A tryptophan on a strand of the YcnI-like domain-containing protein from Hahella sp. CCB-MM4 lies at the heart of the site considered here, with other tryptophans, a helix and loops around it. This protein is the target, and the binder is a helical miniprotein of 75 residues. Every structure and outcome described is computed, and none comes from a binding experiment.

Target sequence: MLFSVLTVPAALFVSATVQAHVSVTSKTAFAGSYYEATLAVPHGCDGDDTYKVVMTIPGTFGKVRAIHSSFGPSSIETIMDGETITSYTVTWERSGNVSEADTESYNFGFRTKLPDTPFTSIHFPTVQYCRDDETLEESTSEWVGTAGHDHDSTSDELPAPSLFIYPKRYPGWNQYTVDEHIHDLSVFDDAEIVWFGTSAYSSNPVTMEMIRADGNAGVLEQIHPGSEIWVKY

Starting binder: MLSPEEEAKLEEKRKKYAPYFEEVEKEVEKDSDSDSDADFDFLLALRILSEIRKTYPDEEEKDELMDMVFEYLSR

Structure prediction before any mutation:
Amino acid sequence: MLFSVLTVPAALFVSATVQAHVSVTSKTAFAGSYYEATLAVPHGCDGDDTYKVVMTIPGTFGKVRAIHSSFGPSSIETIMDGETITSYTVTWERSGNVSEADTESYNFGFRTKLPDTPFTSIHFPTVQYCRDDETLEESTSEWVGTAGHDHDSTSDELPAPSLFIYPKRYPGWNQYTVDEHIHDLSVFDDAEIVWFGTSAYSSNPVTMEMIRADGNAGVLEQIHPGSEIWVKY
Amino acid sequence: MLSPEEEAKLEEKRKKYAPYFEEVEKEVEKDSDSDSDADFDFLLALRILSEIRKTYPDEEEKDELMDMVFEYLSR
Repeated sequence: MLFSVLTVPAALFVSATVQAHVSVTSKTAFAGSYYEATLAVPHGCDGDDTYKVVMTIPGTFGKVRAIHSSFGPSSIETIMDGETITSYTVTWERSGNVSEADTESYNFGFRTKLPDTPFTSIHFPTVQYCRDDETLEESTSEWVGTAGHDHDSTSDELPAPSLFIYPKRYPGWNQYTVDEHIHDLSVFDDAEIVWFGTSAYSSNPVTMEMIRADGNAGVLEQIHPGSEIWVKY
Repeated sequence: MLSPEEEAKLEEKRKKYAPYFEEVEKEVEKDSDSDSDADFDFLLALRILSEIRKTYPDEEEKDELMDMVFEYLSR
């Protein structure tokens, strides 16, 4: 289901919309860098307030530390396969009762060292637990779907919060070897131009029109694994 | 990974072509005086690509030479 924004400045990519989803709302994530991720929980479940949030972080993330929230102390469980960390589970659970009805929005977060996996989307499956303030009946919202990416998820799963990992970059020309298949070149919309061999992509429509009219360069539409590209920022 | 011999040959090509890229850069600079609002690096890349197509028969050599162009532009 597609949502539109009312007003968009140029270059934007407007995301959209007033976000109703549990999402990561943080600055650009650069591979291998220290990073602070903010998990936004904008509303409760079916009219009830949130009392617990449980987020799964992939084990490739380093030095994971939960940020203290208004719920009080958090907990982190490390899930192991032998000596390898496969994931972390971060829990923020309220020590007191919930607010009346679904009237509040919450932010949670963690600090980490991002994996060195540029050009990847990382998902953080998140389960939200809500409670009626009078009856104490509980409900959940499971933000675990990856349907927009792999097409195998059911259409009734709520989307997992996600983060795209960018390679480190310098102003000017950067060379990358891309080990992922990049189907959607809009990840380069903040670049001036991307070249693969004699083909190029730019978010600037004037630049793209010049490429099409020139006849010596091709239009780059996707990047296959193993490609060496040049990107100007 | 390139062998030491292959790496030496590539470095020799880089040295050979740098003066040529400087010359083409001067030509683009000279020719861009009128109606162009396009980015200079982009115009240079298109001009060099046009020249490569005229003179090099081989797609592999063409791709390698484009990499040298962007290395030059990145200085």

That central tryptophan is the target's Trp195. In the starting model it is covered by Phe42, Ala45 and Leu49 of the binder's second helix and by Met66 and Phe70 of the third. Each round alters the best binder so far, called the reference, and is judged against it.

Round 1 puts tyrosine in place of both Asp39 and Ala45 in the second helix, and the pair is disfavored by the calculation. In the reference, Asp39 forms a salt bridge with the target's Lys232, while Ala45 rests on Trp195. The variant cannot be placed reliably on the target. A lost charge pair or crowding at the tryptophan could be responsible, but the substitutions are not tested separately.

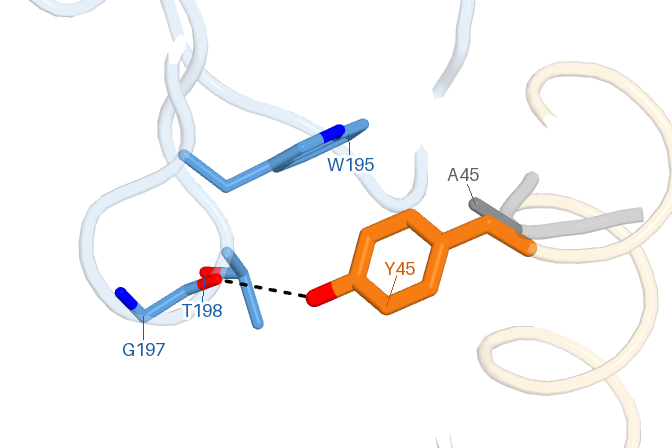
Tyrosine (orange) in place of Ala45 (gray), with target residues Trp195, Gly197 and Thr198 in blue. Throughout, dashed lines are the polar contacts of just the one model drawn; some don't hold up in repeat predictions, and the text doesn't count them.

Round 2 tries isoleucine in place of Leu43, also in the second helix, and is inferior by the score. Leu43 only grazes the target's Met210, and the variant has no dependable binding mode, so contacts explain little. Isoleucine branches next to the backbone and may suit the helix less well.

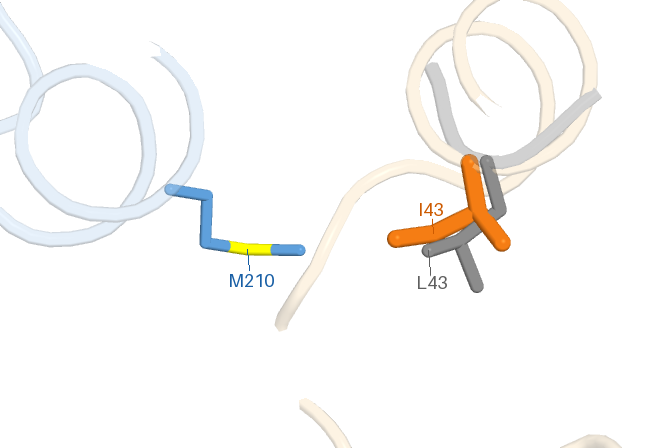
Isoleucine in place of Leu43, beside the target's Met210.

Round 3 combines serine in place of Ala45 with tyrosine in place of Phe70, which is predicted to be deleterious. Ala45 lies against the target's Trp195, and Phe70 nestles among Trp173, Trp195 and Trp230. Each substitution adds a hydroxyl that could be costly to bury among these rings, although the variant's position is too uncertain to show this.

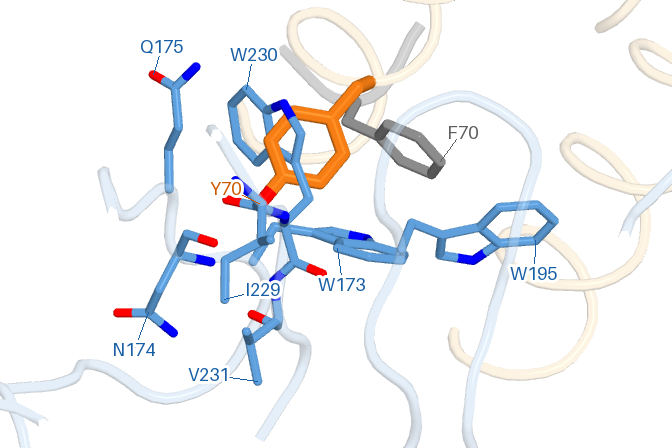
Tyrosine in place of Phe70, overlaid on the reference pose near the target's Trp173, Trp195 and Trp230.

In round 4, methionine in place of Asp67 on the third helix is disfavored by the calculation. Asp67 sits near the like charge of the target's Glu228, but it also hydrogen-bonds to Trp230. No trustworthy complex emerges with methionine. As a poor hydrogen-bond acceptor, it may give up more than it gains by removing the charge.

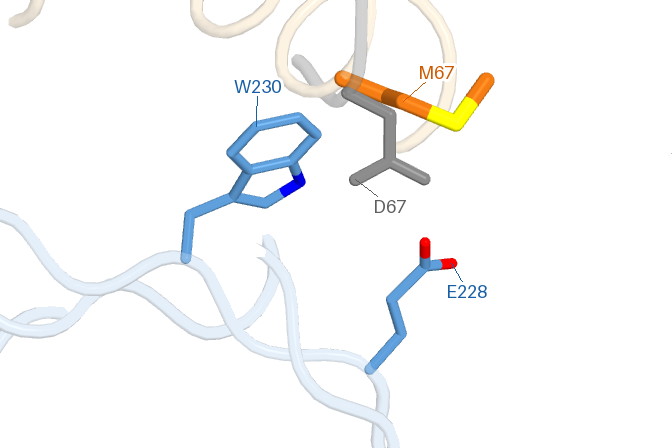
Methionine in place of Asp67, with the target's Glu228 and Trp230.

Round 5 introduces proline in place of Asp41 and tyrosine in place of Phe70, and the result is inferior by the score. Asp41, in the second helix, lies against the target's Trp173, hydrogen-bonds to it and forms a salt bridge with Lys232. Proline has no polar side chain and tends to disrupt helices. The variant's placement is unresolved, however, and either substitution could contribute.

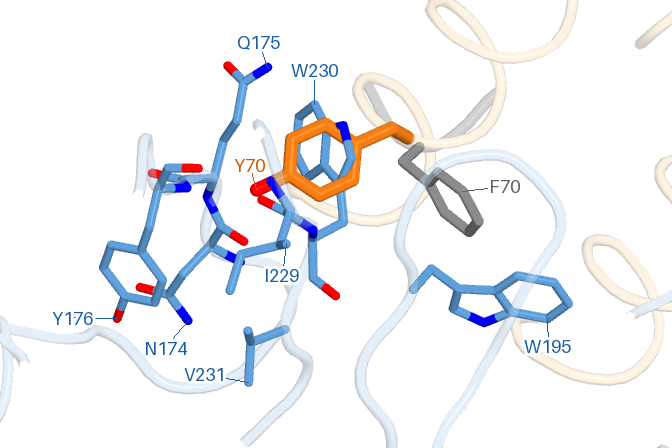
Tyrosine in place of Phe70, superimposed on the reference pose with the target's Gln175, Trp195 and Trp230.

Round 6 tests tyrosine in place of Phe70 alone, and it is predicted to be deleterious. The new contacts are uncertain, but the hydroxyl is the only chemical difference, suggesting that the target's tryptophan cluster prefers a plain nonpolar ring. Tyrosine may therefore account for rounds 3 and 5, which leaves the effects of Ser45 and Pro41 unknown.

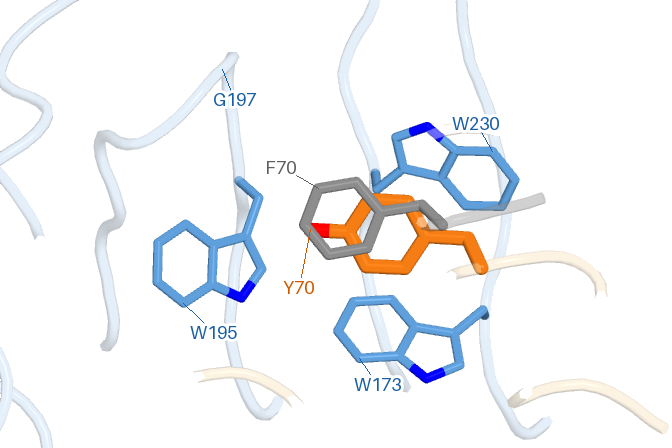
Tyrosine in place of Phe70, among the target's Trp173, Trp195, Gly197 and Trp230.

With phenylalanine in place of Leu43, round 7 is disfavored by the calculation. The model does not settle on a complex, and leucine's light touch on the target's Met210 offers no clear reason. Phenylalanine lacks isoleucine's branching, so a preference for leucine's shape would fit both results better than helix strain alone.

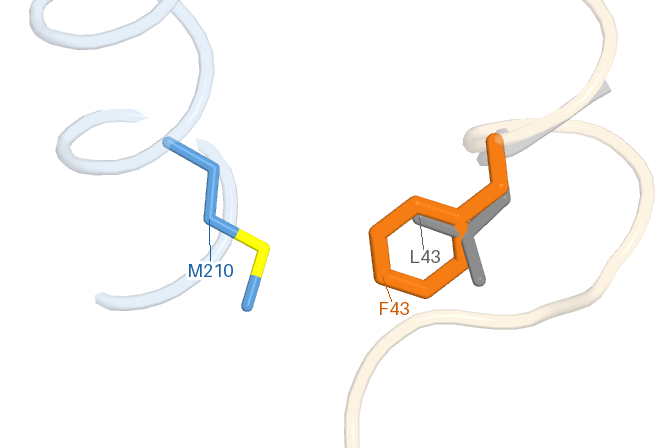
Phenylalanine in place of Leu43, next to the target's Met210.

Round 8 puts glutamine in place of Glu59 on the third helix. The variant is superior by the score and replaces the starting binder as the reference. Glu59 has no persistent contact with the target, whereas Gln59 hydrogen-bonds to Thr198 in a target loop. The binder's Asp63 and Met66 also come to rest on the adjacent Gly197. An amide can donate hydrogen bonds as well as accept them, which may help this helix settle against the loop.

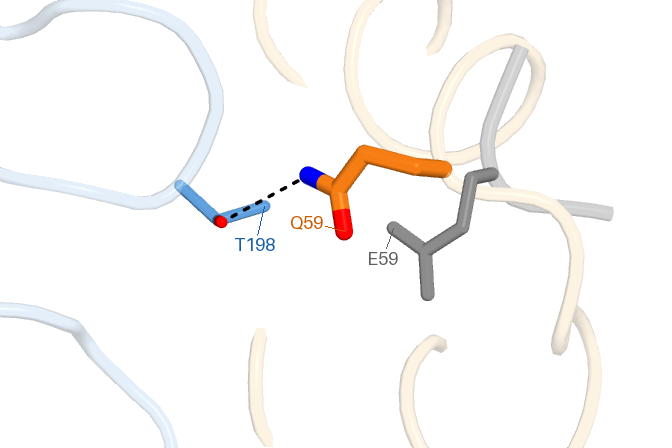
Glutamine in place of Glu59, with the target's Thr198.

In round 9, histidine in place of Asp39 is predicted to be strongly deleterious. Asp39 pairs with the target's Lys232 despite lying near the negative Glu192. Histidine is bulkier and mostly neutral, so it probably forfeits that salt bridge, though there is no reliable arrangement to inspect.

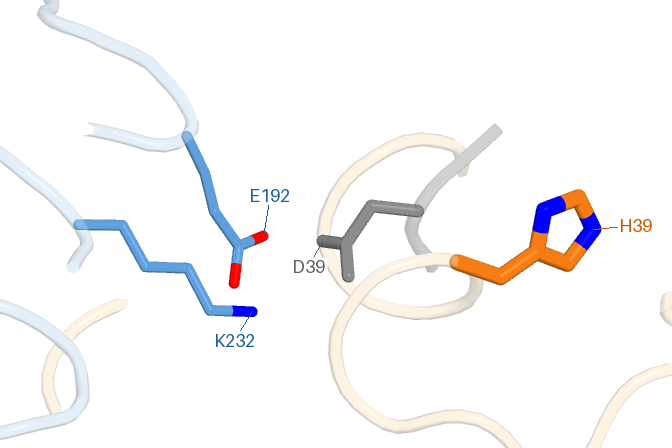
Histidine in place of Asp39, overlaid on the reference pose beside the target's Glu192 and Lys232.

Round 10, with glycine in place of Asp39, is inferior by the score. Gly39 merely brushes the target's Glu192, and the bridge to Lys232 is gone. Since large and small replacements both fare worse, the charge pair seems to outweigh the nearby repulsion in this reference. Glycine may also loosen the helix.

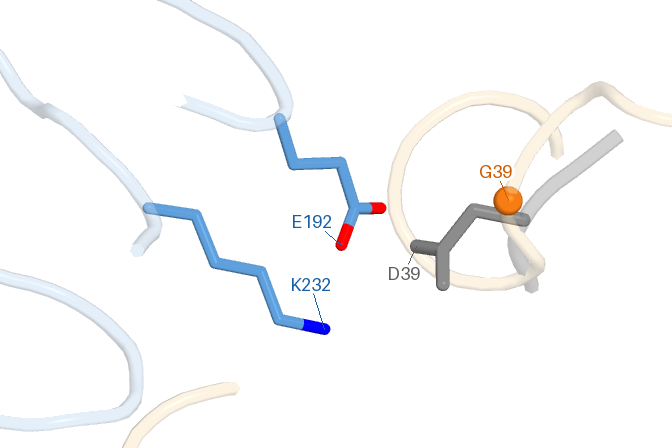
Glycine in place of Asp39, with the target's Glu192 and Lys232.

Round 11 pairs tryptophan in place of Asp41 with leucine in place of Phe42, a combination strongly disfavored by the calculation. Tryptophan cannot reproduce the salt bridge from Asp41 to the target's Lys232. Leucine is smaller than Phe42, which reaches from the target's strand residues Ile193 and Trp195 to its helix residues Thr207, Met210 and Ile211. The variant's docking is uncertain, and this round alone cannot divide the blame.

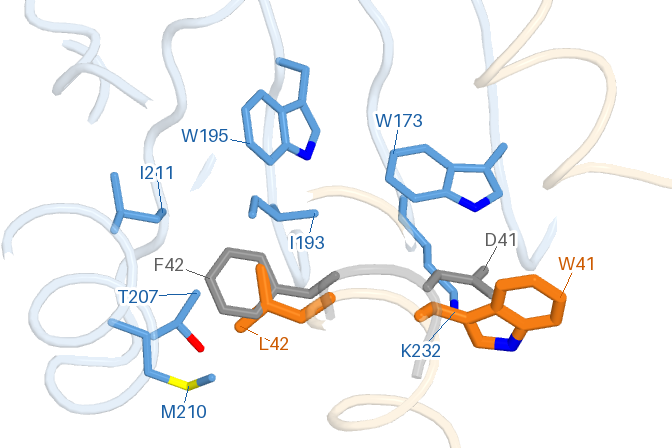
Tryptophan in place of Asp41 and leucine in place of Phe42, with target residues including Trp173, Trp195, Met210 and Lys232.

Round 12 takes leucine in place of Phe42 by itself. It is far superior by the score, and Leu42 joins Gln59 in the reference. Leucine keeps only the contacts with the target's Met210 and Ile211. The binder's Ala38 leaves Met210, and Asp39 loses both its bridge to Lys232 and its closeness to Glu192. These losses do not readily explain so large a gain, but perhaps the smaller side chain lets the helix seat more comfortably. The result points to Trp41 as the likely liability in round 11, and shows how one substitution can mask another.

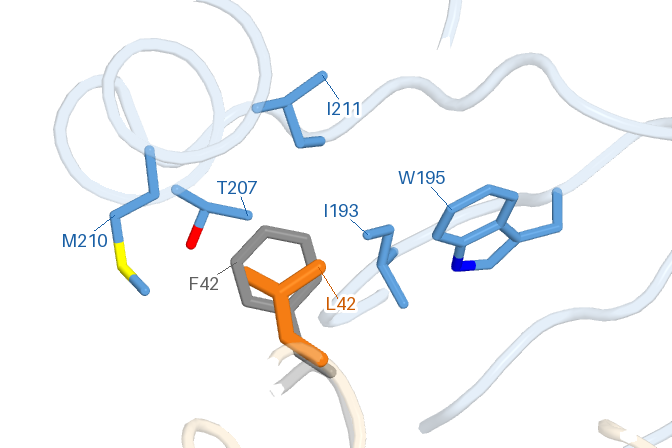
Leucine in place of Phe42, with the target's Ile193, Trp195, Thr207, Met210 and Ile211.

In round 13, methionine in place of Asp41 is predicted to be strongly deleterious. The variant finds no convincing position on the target. Methionine could in principle lie against the target's Trp173, but it is ill suited to the hydrogen bond and cannot form a salt bridge with Lys232. Nonpolar contact alone appears insufficient here.

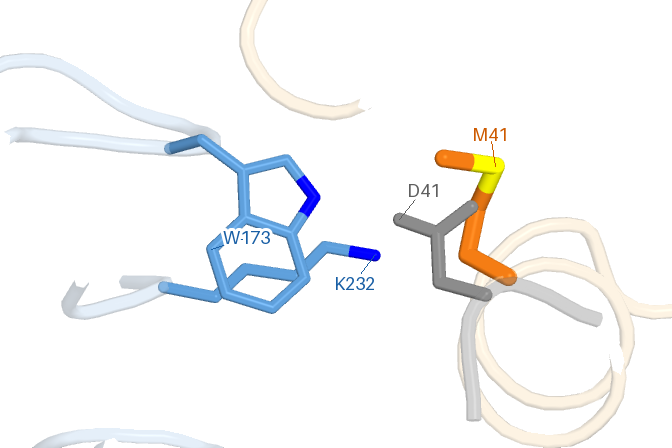
Methionine in place of Asp41, superimposed on the reference pose with the target's Trp173 and Lys232.

Round 14 brings lysine in place of Asp31 and serine in place of Asp67. The pair is favored by the calculation, and both enter the reference. Position 31, in the first helix, has no lasting target contact before or after. Ser67 preserves the hydrogen bond to the target's Trp230 while removing the negative charge near Glu228. This could explain the contrast with methionine in round 4, but a contribution from Lys31 cannot be excluded.

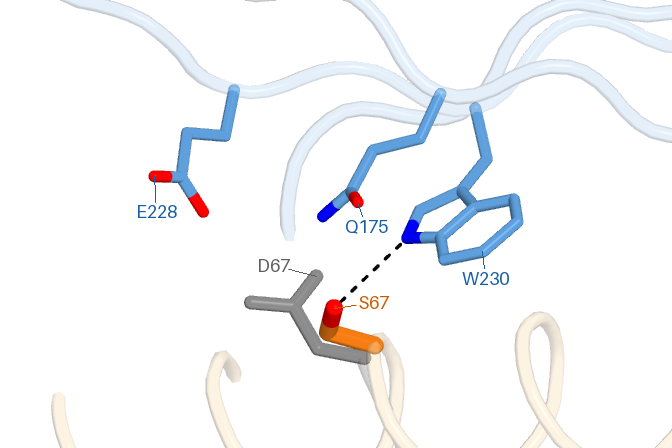
Serine in place of Asp67, with the target's Gln175, Glu228 and Trp230.

Round 15 puts glutamate in place of Asp41 and is far inferior by the score. Glu41 lies against the target's Lys232 and keeps the salt bridge, but loses both the hydrogen bond and the packing with Trp173. Contacts gained by the binder's Leu43 with Met210 and Ser74 with Trp173 do not compensate. Because the charge is unchanged, aspartate's shorter reach seems to be what matters.

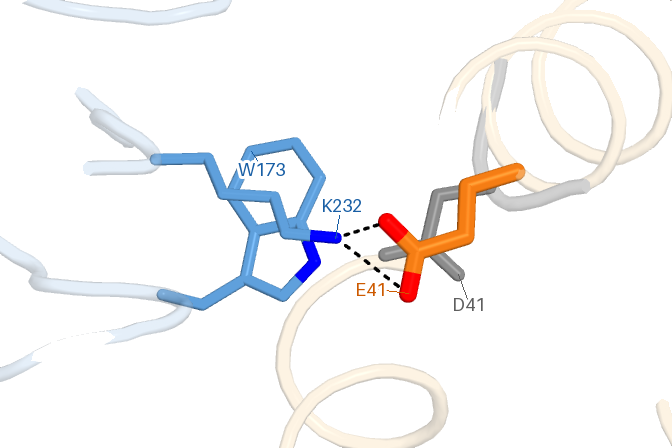
Glutamate in place of Asp41, with the target's Trp173 and Lys232.

The best design is the reference from round 14, which carries Lys31, Leu42, Gln59 and Ser67. It is far superior to the starting binder by the score, and its interface is predicted with confidence.

Final binder: MLSPEEEAKLEEKRKKYAPYFEEVEKEVEKKSDSDSDADFDLLLALRILSEIRKTYPDQEEKDELMSMVFEYLSR

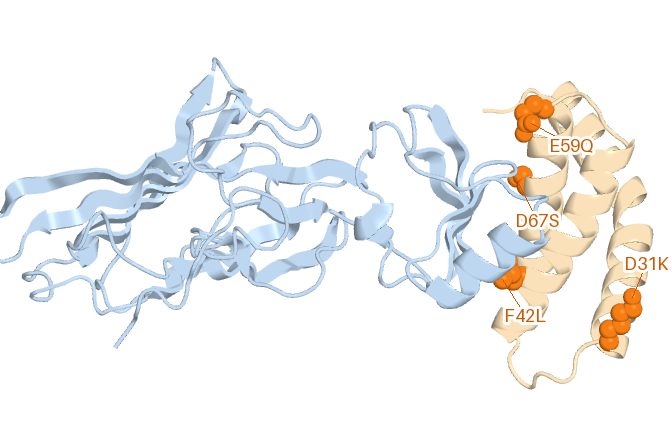
The final complex, with the target in pale blue, the binder in pale orange and side chains that differ from the start as orange spheres.

For this target, the predictions favor a nonpolar core over the tryptophans. The binder's Ala45, Leu49 and Met66 cover Trp195, Phe70 sits among Trp173, Trp195 and Trp230, and Leu73 rests on Trp173. At binder position 42, facing the target's Met210 and Ile211, leucine is much preferred to phenylalanine.

Around that core, they favor polar side chains of the proper length and charge. Aspartate at 41 engages both Trp173 and Lys232, Arg53 hydrogen-bonds to the target loop at Gly215 and Asn216, and glutamine at 59 reaches Thr198. Serine at 67, tested only alongside Lys31, gives Trp230 a partner without placing a like charge near Glu228. The calculations argue against replacing Asp41, even with glutamate, against a hydroxyl on Phe70, and against methionine at 67 or isoleucine or phenylalanine at 43. They also disfavor removing Asp39 while it pairs with Lys232.